User: The target is the ATP-dependent Clp protease adaptor ClpS from a Bacteroidota bacterium: MNADYINNPKMDEASSKRGGLNKFLILHNDDFHTFDYVVDALVEVCNHDSAQAEQCAYIAHYKGKCDIKKGRFDKLNVMKQELLEKELIVTIE

The starting nanobody, numbered sequentially like the target, is: QVQLQESGGGLVQAGGSLRLSCAASGSTFSIFLTGWYRQAPGKEREFVAGILRSGSTKYADSVKGRFTISRDNDTVYLQMNSLKPEDTAVYYCAAPTVELDGDSSATWYWGQGTQVTVSS

Predicted complex (target, then binder):
Amino acid sequence: MNADYINNPKMDEASSKRGGLNKFLILHNDDFHTFDYVVDALVEVCNHDSAQAEQCAYIAHYKGKCDIKKGRFDKLNVMKQELLEKELIVTIE
Amino acid sequence: QVQLQESGGGLVQAGGSLRLSCAASGSTFSIFLTGWYRQAPGKEREFVAGILRSGSTKYADSVKGRFTISRDNDTVYLQMNSLKPEDTAVYYCAAPTVELDGDSSATWYWGQGTQVTVSS
């Protein structure tokens, strides 16, 4: 069983949904990780300051998800892989 | 895609025990978190317990010390001891998945639910 999809055909579709060059990295609530764990991950991976990371963690918890970074796909994808290694639920949309 | 199937629910007297099972099939290698949730009539669904692939666990305060979550391969268990009437609910297992490469989506897979009824 192959764990990776090296050639993912959904890339063009996701790009069109955002209507431009930039995409968004989205953190989703998981009900598992503590507030502090999420904050530390955002500071480490996304270079957020503590106040920004706390706001994102709060929004993800209460609203279900939060845009945590805006940028080009290739830069966001590096952050996505690092956050997935920390077992957080993240997508690029 | 992933399919989740719960079993083990039923009717039990207060103070009793039940063990719920959540069997996962399909593309289960993408599951890194499995959670148990419950919903009583007229209430919002609430988190009960979760387990990571790494083995780390988390419990809602209302069940700490009474419930134990564990995993054996693709089956996650919820051992429920010292059951109270307040634990009566439909119990669901759920697991999120995310595609690793490219643009991605998050999909939450849910089981069908298993009824737990605790009589006084």

All structures and binding outcomes here are computed, not measured.

What happens to binding in the Gly50→Arg/Asp103→Gln variant?

Expert: It likely drops sharply, and no reliable pose emerges. Gly50 in CDR2 lies against target Phe32, where arginine may not fit, and glutamine cannot reproduce Asp103's salt bridge to target Lys23. The starting design stays the baseline.

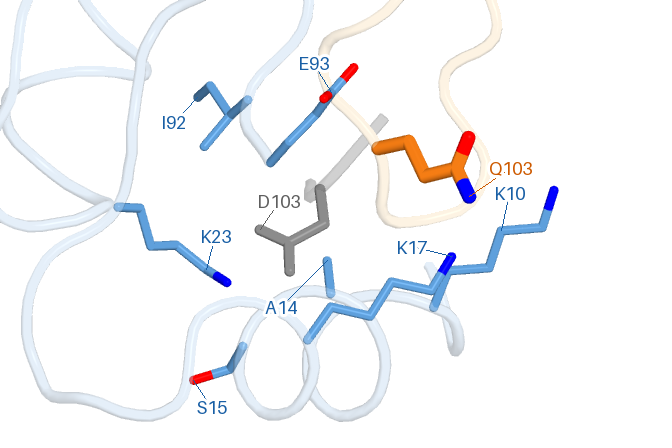
Asp103→Gln laid onto the baseline pose near target Lys23 and Ile92, with the old side chain gray, the new orange and target residues blue. The close-ups each come from a single predicted structure, whose polar contacts are dashed; the discussion ignores those that don't recur across predictions.

User: How does binding shift, if at all, with Phe29→Ser/Glu99→Pro?

Expert: It isn't predicted to shift much, so the baseline stands. Position 29 in CDR1 makes no lasting contact either way, and Pro99 in CDR3 keeps the backbone hydrogen bond to target Lys80. Binder Ser104 loses its bond to Lys80, while Ser105 gains one to target Glu93.

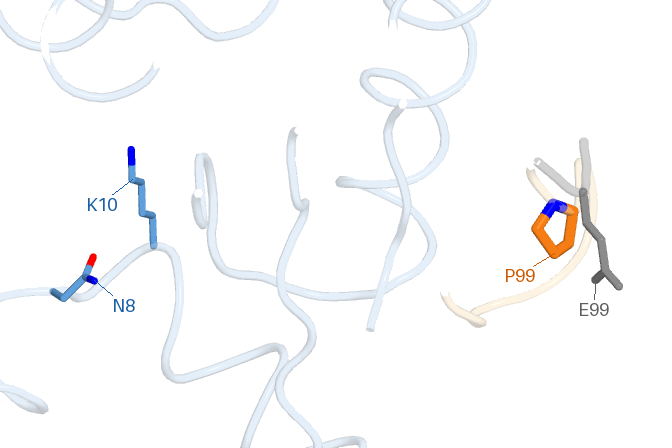
Glu99→Pro with target Asn8 and Lys10.

User: Does Gly50→Glu/Gly102→Gln leave affinity intact?

Expert: No, predicted affinity plunges, with no dependable pose. Gly50 grazes target Phe32, and Gly102 grazes target Phe73 and Lys80. Both variants that enlarge position 50 fare badly, suggesting tight space, though each carries a second mutation.

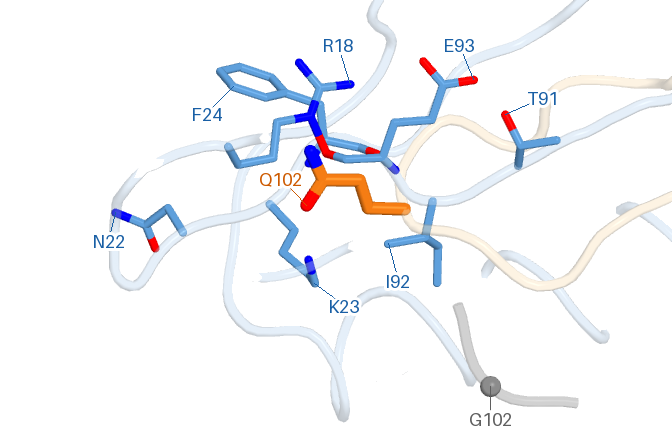
Gly102→Gln laid onto the baseline pose near target Lys23, Thr91 and Ile92.

User: What happens with Phe29→Val/Ser54→Asp?

Expert: Binding likely falls steeply, and the pose is uncertain. Phe29 has no stable contact to lose, but Ser54 in CDR2 sits beside target Glu87, which would plausibly repel an aspartate.

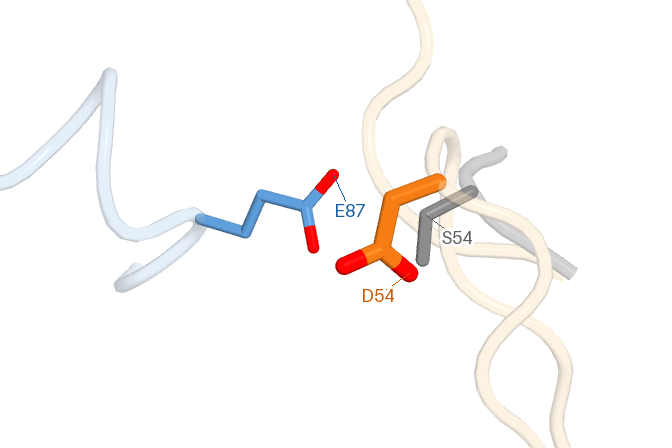
Ser54→Asp with target Glu87.

User: Is there any shift with Phe29→Ser/Asp101→Tyr?

Expert: Essentially none is predicted. Asp101 in CDR3 only brushes target Lys80, and neither new residue settles against the target. The baseline is unchanged.

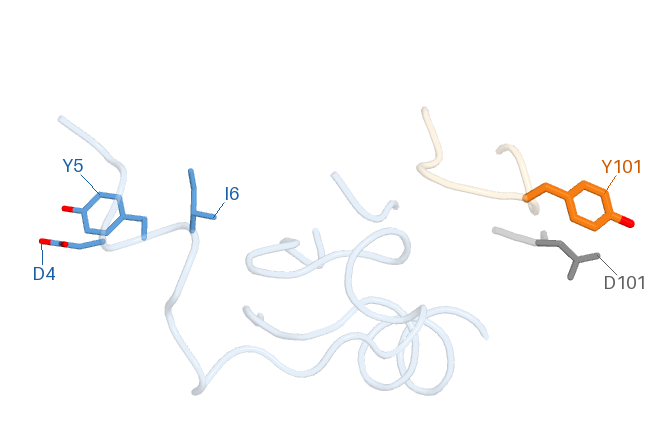
Asp101→Tyr with target Asp4, Tyr5 and Ile6.

User: Does affinity hold with Leu52→Pro/Asp103→Asn?

Expert: No, predicted affinity drops. Leu52 in CDR2 rests against target Phe32 and Glu87, which proline only skims, and neutral Asn103 gives up the salt bridge to target Lys23. Binder Lys58 also loses its hydrogen bond to target Phe32's backbone. New contacts, including one from binder Arg53's backbone to Glu87, apparently don't compensate.

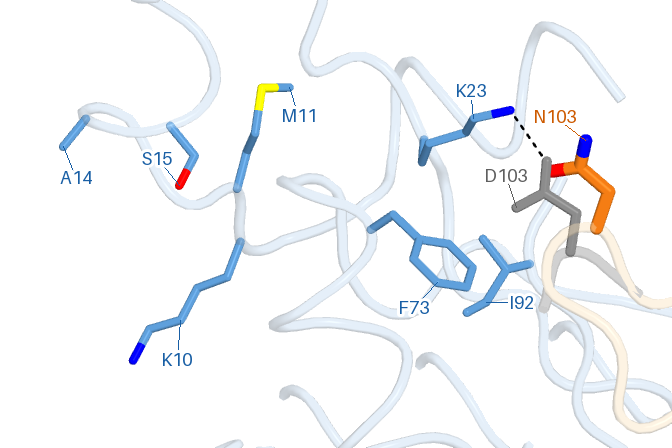
Asp103→Asn with target Lys23, Phe73 and Ile92.

User: What does Phe29→Ser/Asp101→Glu do to binding?

Expert: It likely stays put, as does the baseline. Ser29 stays clear of the target, and Glu101 loses only a glancing contact with target Lys80. Both positions look peripheral.

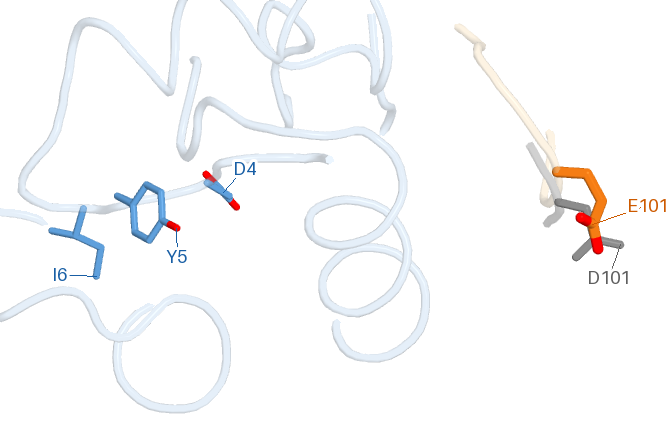
Asp101→Glu with target Asp4, Tyr5 and Ile6.

User: Which way, if any, does Asp101→Glu/Asp103→Pro move it?

Expert: It isn't expected to move appreciably, so neither mutation is kept. Glu101 still grazes target Lys80. Pro103 trades the salt bridge with target Lys23 for packing against target Phe73, so that bridge seems replaceable.

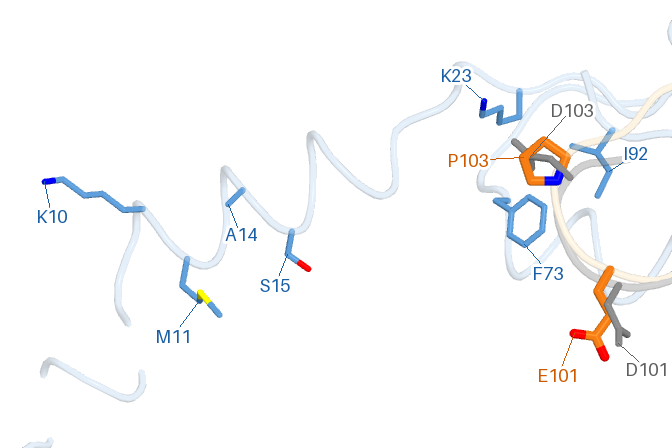
Asp101→Glu/Asp103→Pro with target Lys23, Phe73 and Ile92.

User: Is affinity preserved with Ser27→Val/Leu52→Glu?

Expert: No, predicted affinity falls heavily, without a trustworthy pose. Ser27 in CDR1 has no regular target contact. Glu52 is the likelier cause, since it would put a negative charge where leucine meets target Phe32 and the acidic Glu87.

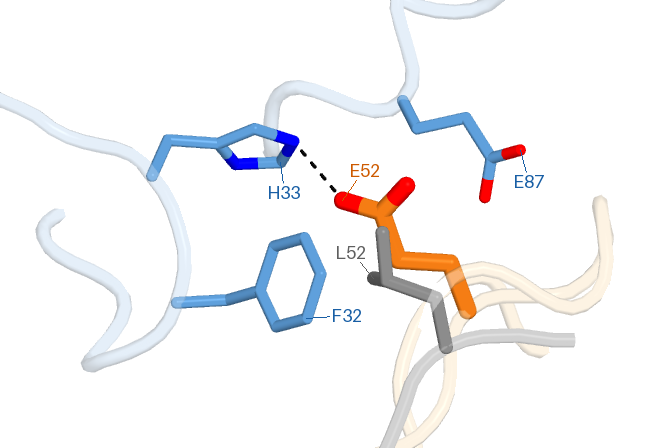
Leu52→Glu with target Phe32, His33 and Glu87.

User: What happens in the Leu33→Phe/Asp103→Pro variant?

Expert: Binding likely goes down. Phe33 in CDR1 still packs against target Phe32, but the binder's own Phe32 exchanges target Glu87 and Ile89 for Leu84, and binder Trp108 also loses Ile89. Pro103 forfeits the salt bridge and only skims target Phe73. Since that proline was tolerated earlier, the bulkier Phe33 may be disturbing its neighbors.

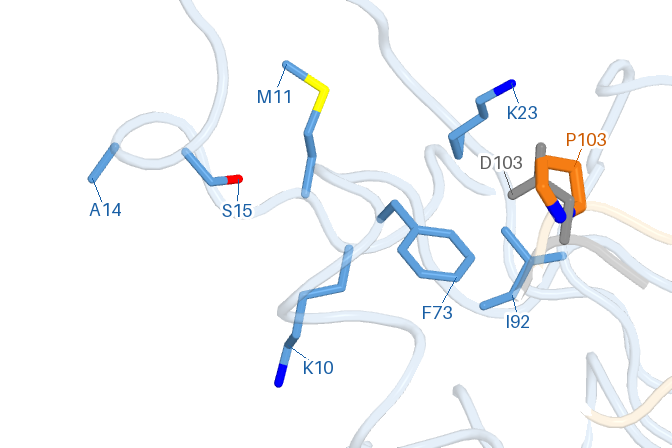
Asp103→Pro with target Lys23, Phe73 and Ile92.

User: How does binding shift, if at all, with Leu52→Ser/Ser56→Arg?

Expert: It is predicted to shift upward, and this becomes the baseline. Ser52 keeps leucine's contact with target Phe32 and adds a hydrogen bond to target Glu87. Ser56 in CDR2 hardly reached Phe32, whereas arginine lies against target Phe32 and Tyr37, hydrogen-bonds to target His33 and Tyr37, and forms a salt bridge with Glu87. Binder Arg53's backbone also bonds to Glu87, though binder Lys58 loses its bond to target Asp31. Donors and positive charge appear to suit this patch, but the two mutations can't be credited separately.

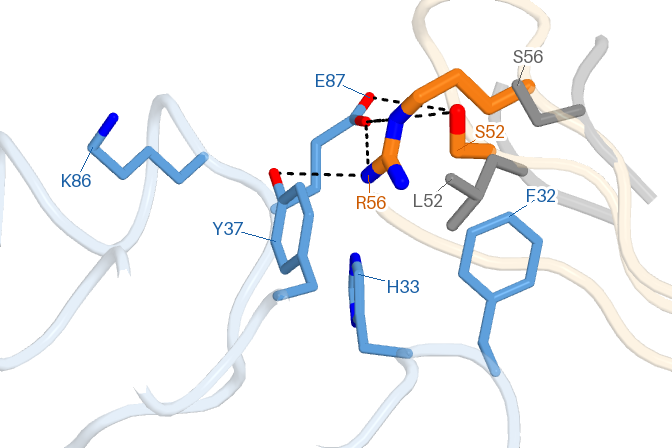
Leu52→Ser/Ser56→Arg with target Phe32, His33, Tyr37 and Glu87.

User: Does Val98→Ala/Ser104→Thr leave affinity intact?

Expert: No, predicted affinity drops, so the baseline holds. In CDR3, alanine loses most of Val98's packing against target Leu84. Ser104 hydrogen-bonds to target Lys80 and the Ile92 backbone and rests on target Thr91, while threonine makes only faint contacts. Binder Asp103's salt bridge goes too. Threonine's branch may keep the loop from lying along this target strand.

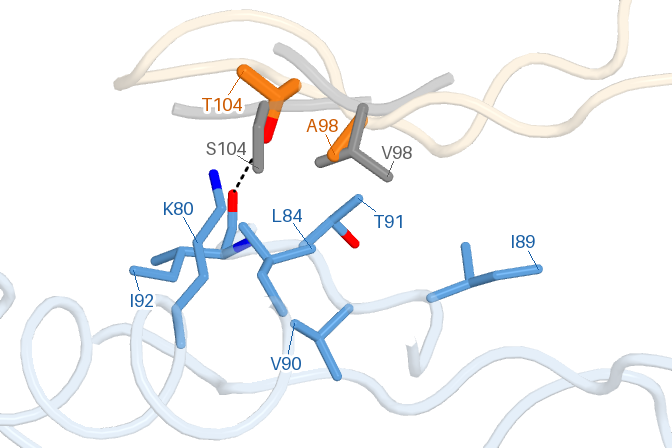
Val98→Ala/Ser104→Thr with target Lys80, Leu84, Thr91 and Ile92.

User: What happens with Leu100→Val/Ser104→Gly?

Expert: Binding likely goes up, making this the baseline. Leu100 only grazes the nearby target helix, while Val100 forms backbone hydrogen bonds to its Lys80 and Gln81. Gly104 sheds serine's side-chain contacts but keeps the backbone pairing with target Ile92. Binder Gly102, Asp103 and Ser105 gain contacts with target Lys80, Ile92 and Glu93, respectively. The smaller residues may together let CDR3 settle closer.

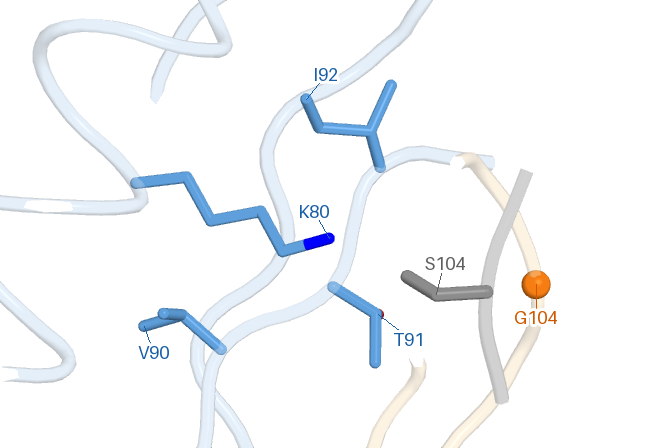
Ser104→Gly with target Lys80, Thr91 and Ile92.

User: Is there a shift with Pro96→Val/Asp101→Glu?

Expert: The predicted shift is downward, so neither is adopted. Val96 in CDR3 touches target Ile89 as proline does, and position 101 remains marginal. Despite gains elsewhere, binder Phe32, Leu33 and Val98 lose target Leu88, His33 and Thr91, respectively. The contacts give no clear explanation, but Glu101 was tolerated before, so proline's rigidity may matter.

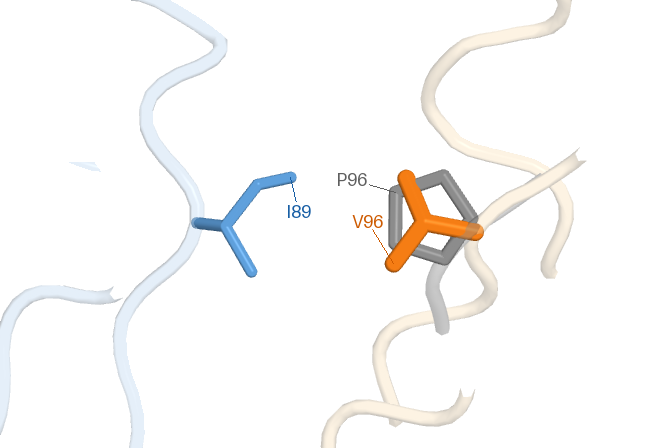
Pro96→Val with target Ile89.

User: Does affinity hold with Arg53→Gln/Arg56→Tyr?

Expert: No, predicted affinity drops sharply. Gln53 keeps the backbone bond to target Glu87. Tyr56 retains only the packing against target Phe32, losing target Tyr37, the His33 hydrogen bond and the Glu87 salt bridge. That points to Arg56, although both mutations remove positive charge.

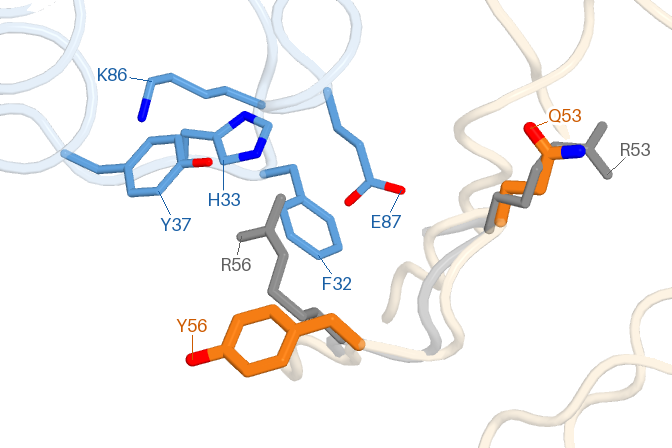
Arg53→Gln/Arg56→Tyr with target Phe32, His33, Tyr37 and Glu87.

User: What does Leu33→Ala/Ser105→Asp do to binding?

Expert: It likely falls a long way. Leu33 spans target Phe32, His33 and Ile89, but alanine reaches only Phe32, and binder Ser52 and Arg56 lose their packing on that ring. Asp105 replaces serine's hydrogen bond to target Glu93 with a nearby like charge. Both changes plausibly hurt.

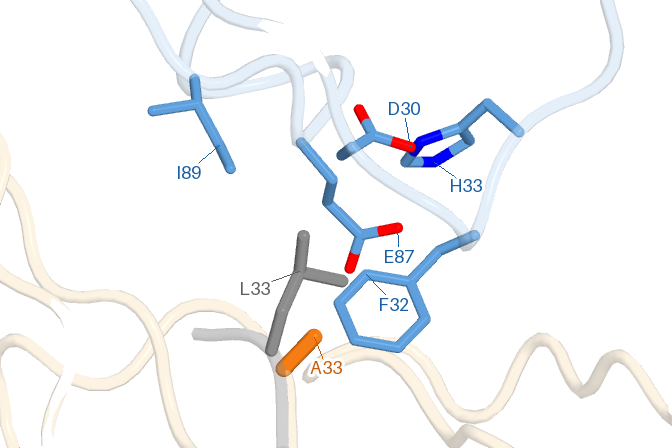
Leu33→Ala with target Phe32, His33 and Ile89.

User: How does binding shift, if at all, with Arg53→Phe/Pro96→Arg?

Expert: It is predicted to shift far downward, leaving no credible pose. Phe53 removes a positive charge near target Glu87, and Arg96 puts a long, charged side chain where proline meets the hydrophobic target Ile89. Either could be responsible.

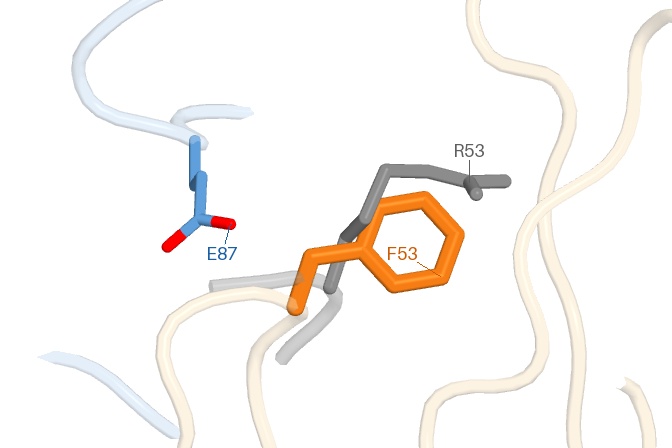
Arg53→Phe laid onto the baseline pose near target Glu87.

User: Which design is best overall?

Expert: The one carrying Leu52→Ser/Ser56→Arg/Leu100→Val/Ser104→Gly, which has a confidently modelled interface and is predicted to bind far better than the start: QVQLQESGGGLVQAGGSLRLSCAASGSTFSIFLTGWYRQAPGKEREFVAGISRSGRTKYADSVKGRFTISRDNDTVYLQMNSLKPEDTAVYYCAAPTVEVDGDGSATWYWGQGTQVTVSS

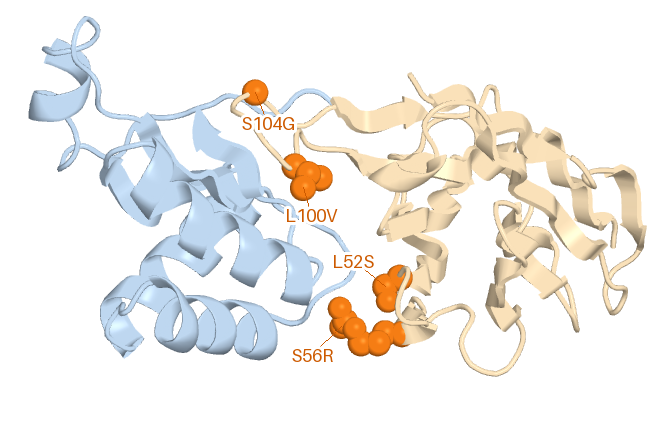
The final complex, target pale blue and binder pale orange, with side chains that differ from the start as orange spheres.

User: What does this target want from a binder?

Expert: Around target Glu87, the predictions favor donors and positive charge: binder Ser52, Ser54 and Arg56, supported by Arg53's backbone. They favor hydrophobic packing across target Phe32, Leu84 and Ile89, supplied by binder Phe32, Leu33, Pro96, Val98 and Trp108. Framework Tyr37 and Phe47 meet target Asp31, though neither was varied.

In CDR3, they favor compact Val100 and Gly104, with backbone bonds to target Lys80, Gln81 and Ile92, and a neutral donor at 105 for target Glu93. Binder positions 29, 99 and 101 look tolerant.

The predictions disfavor acidic residues at binder positions 52, 54 and 105, large ones at 50, resizing Leu33, and replacing Arg56 or Pro96. Because mutations came in pairs, these single-position preferences remain inferences.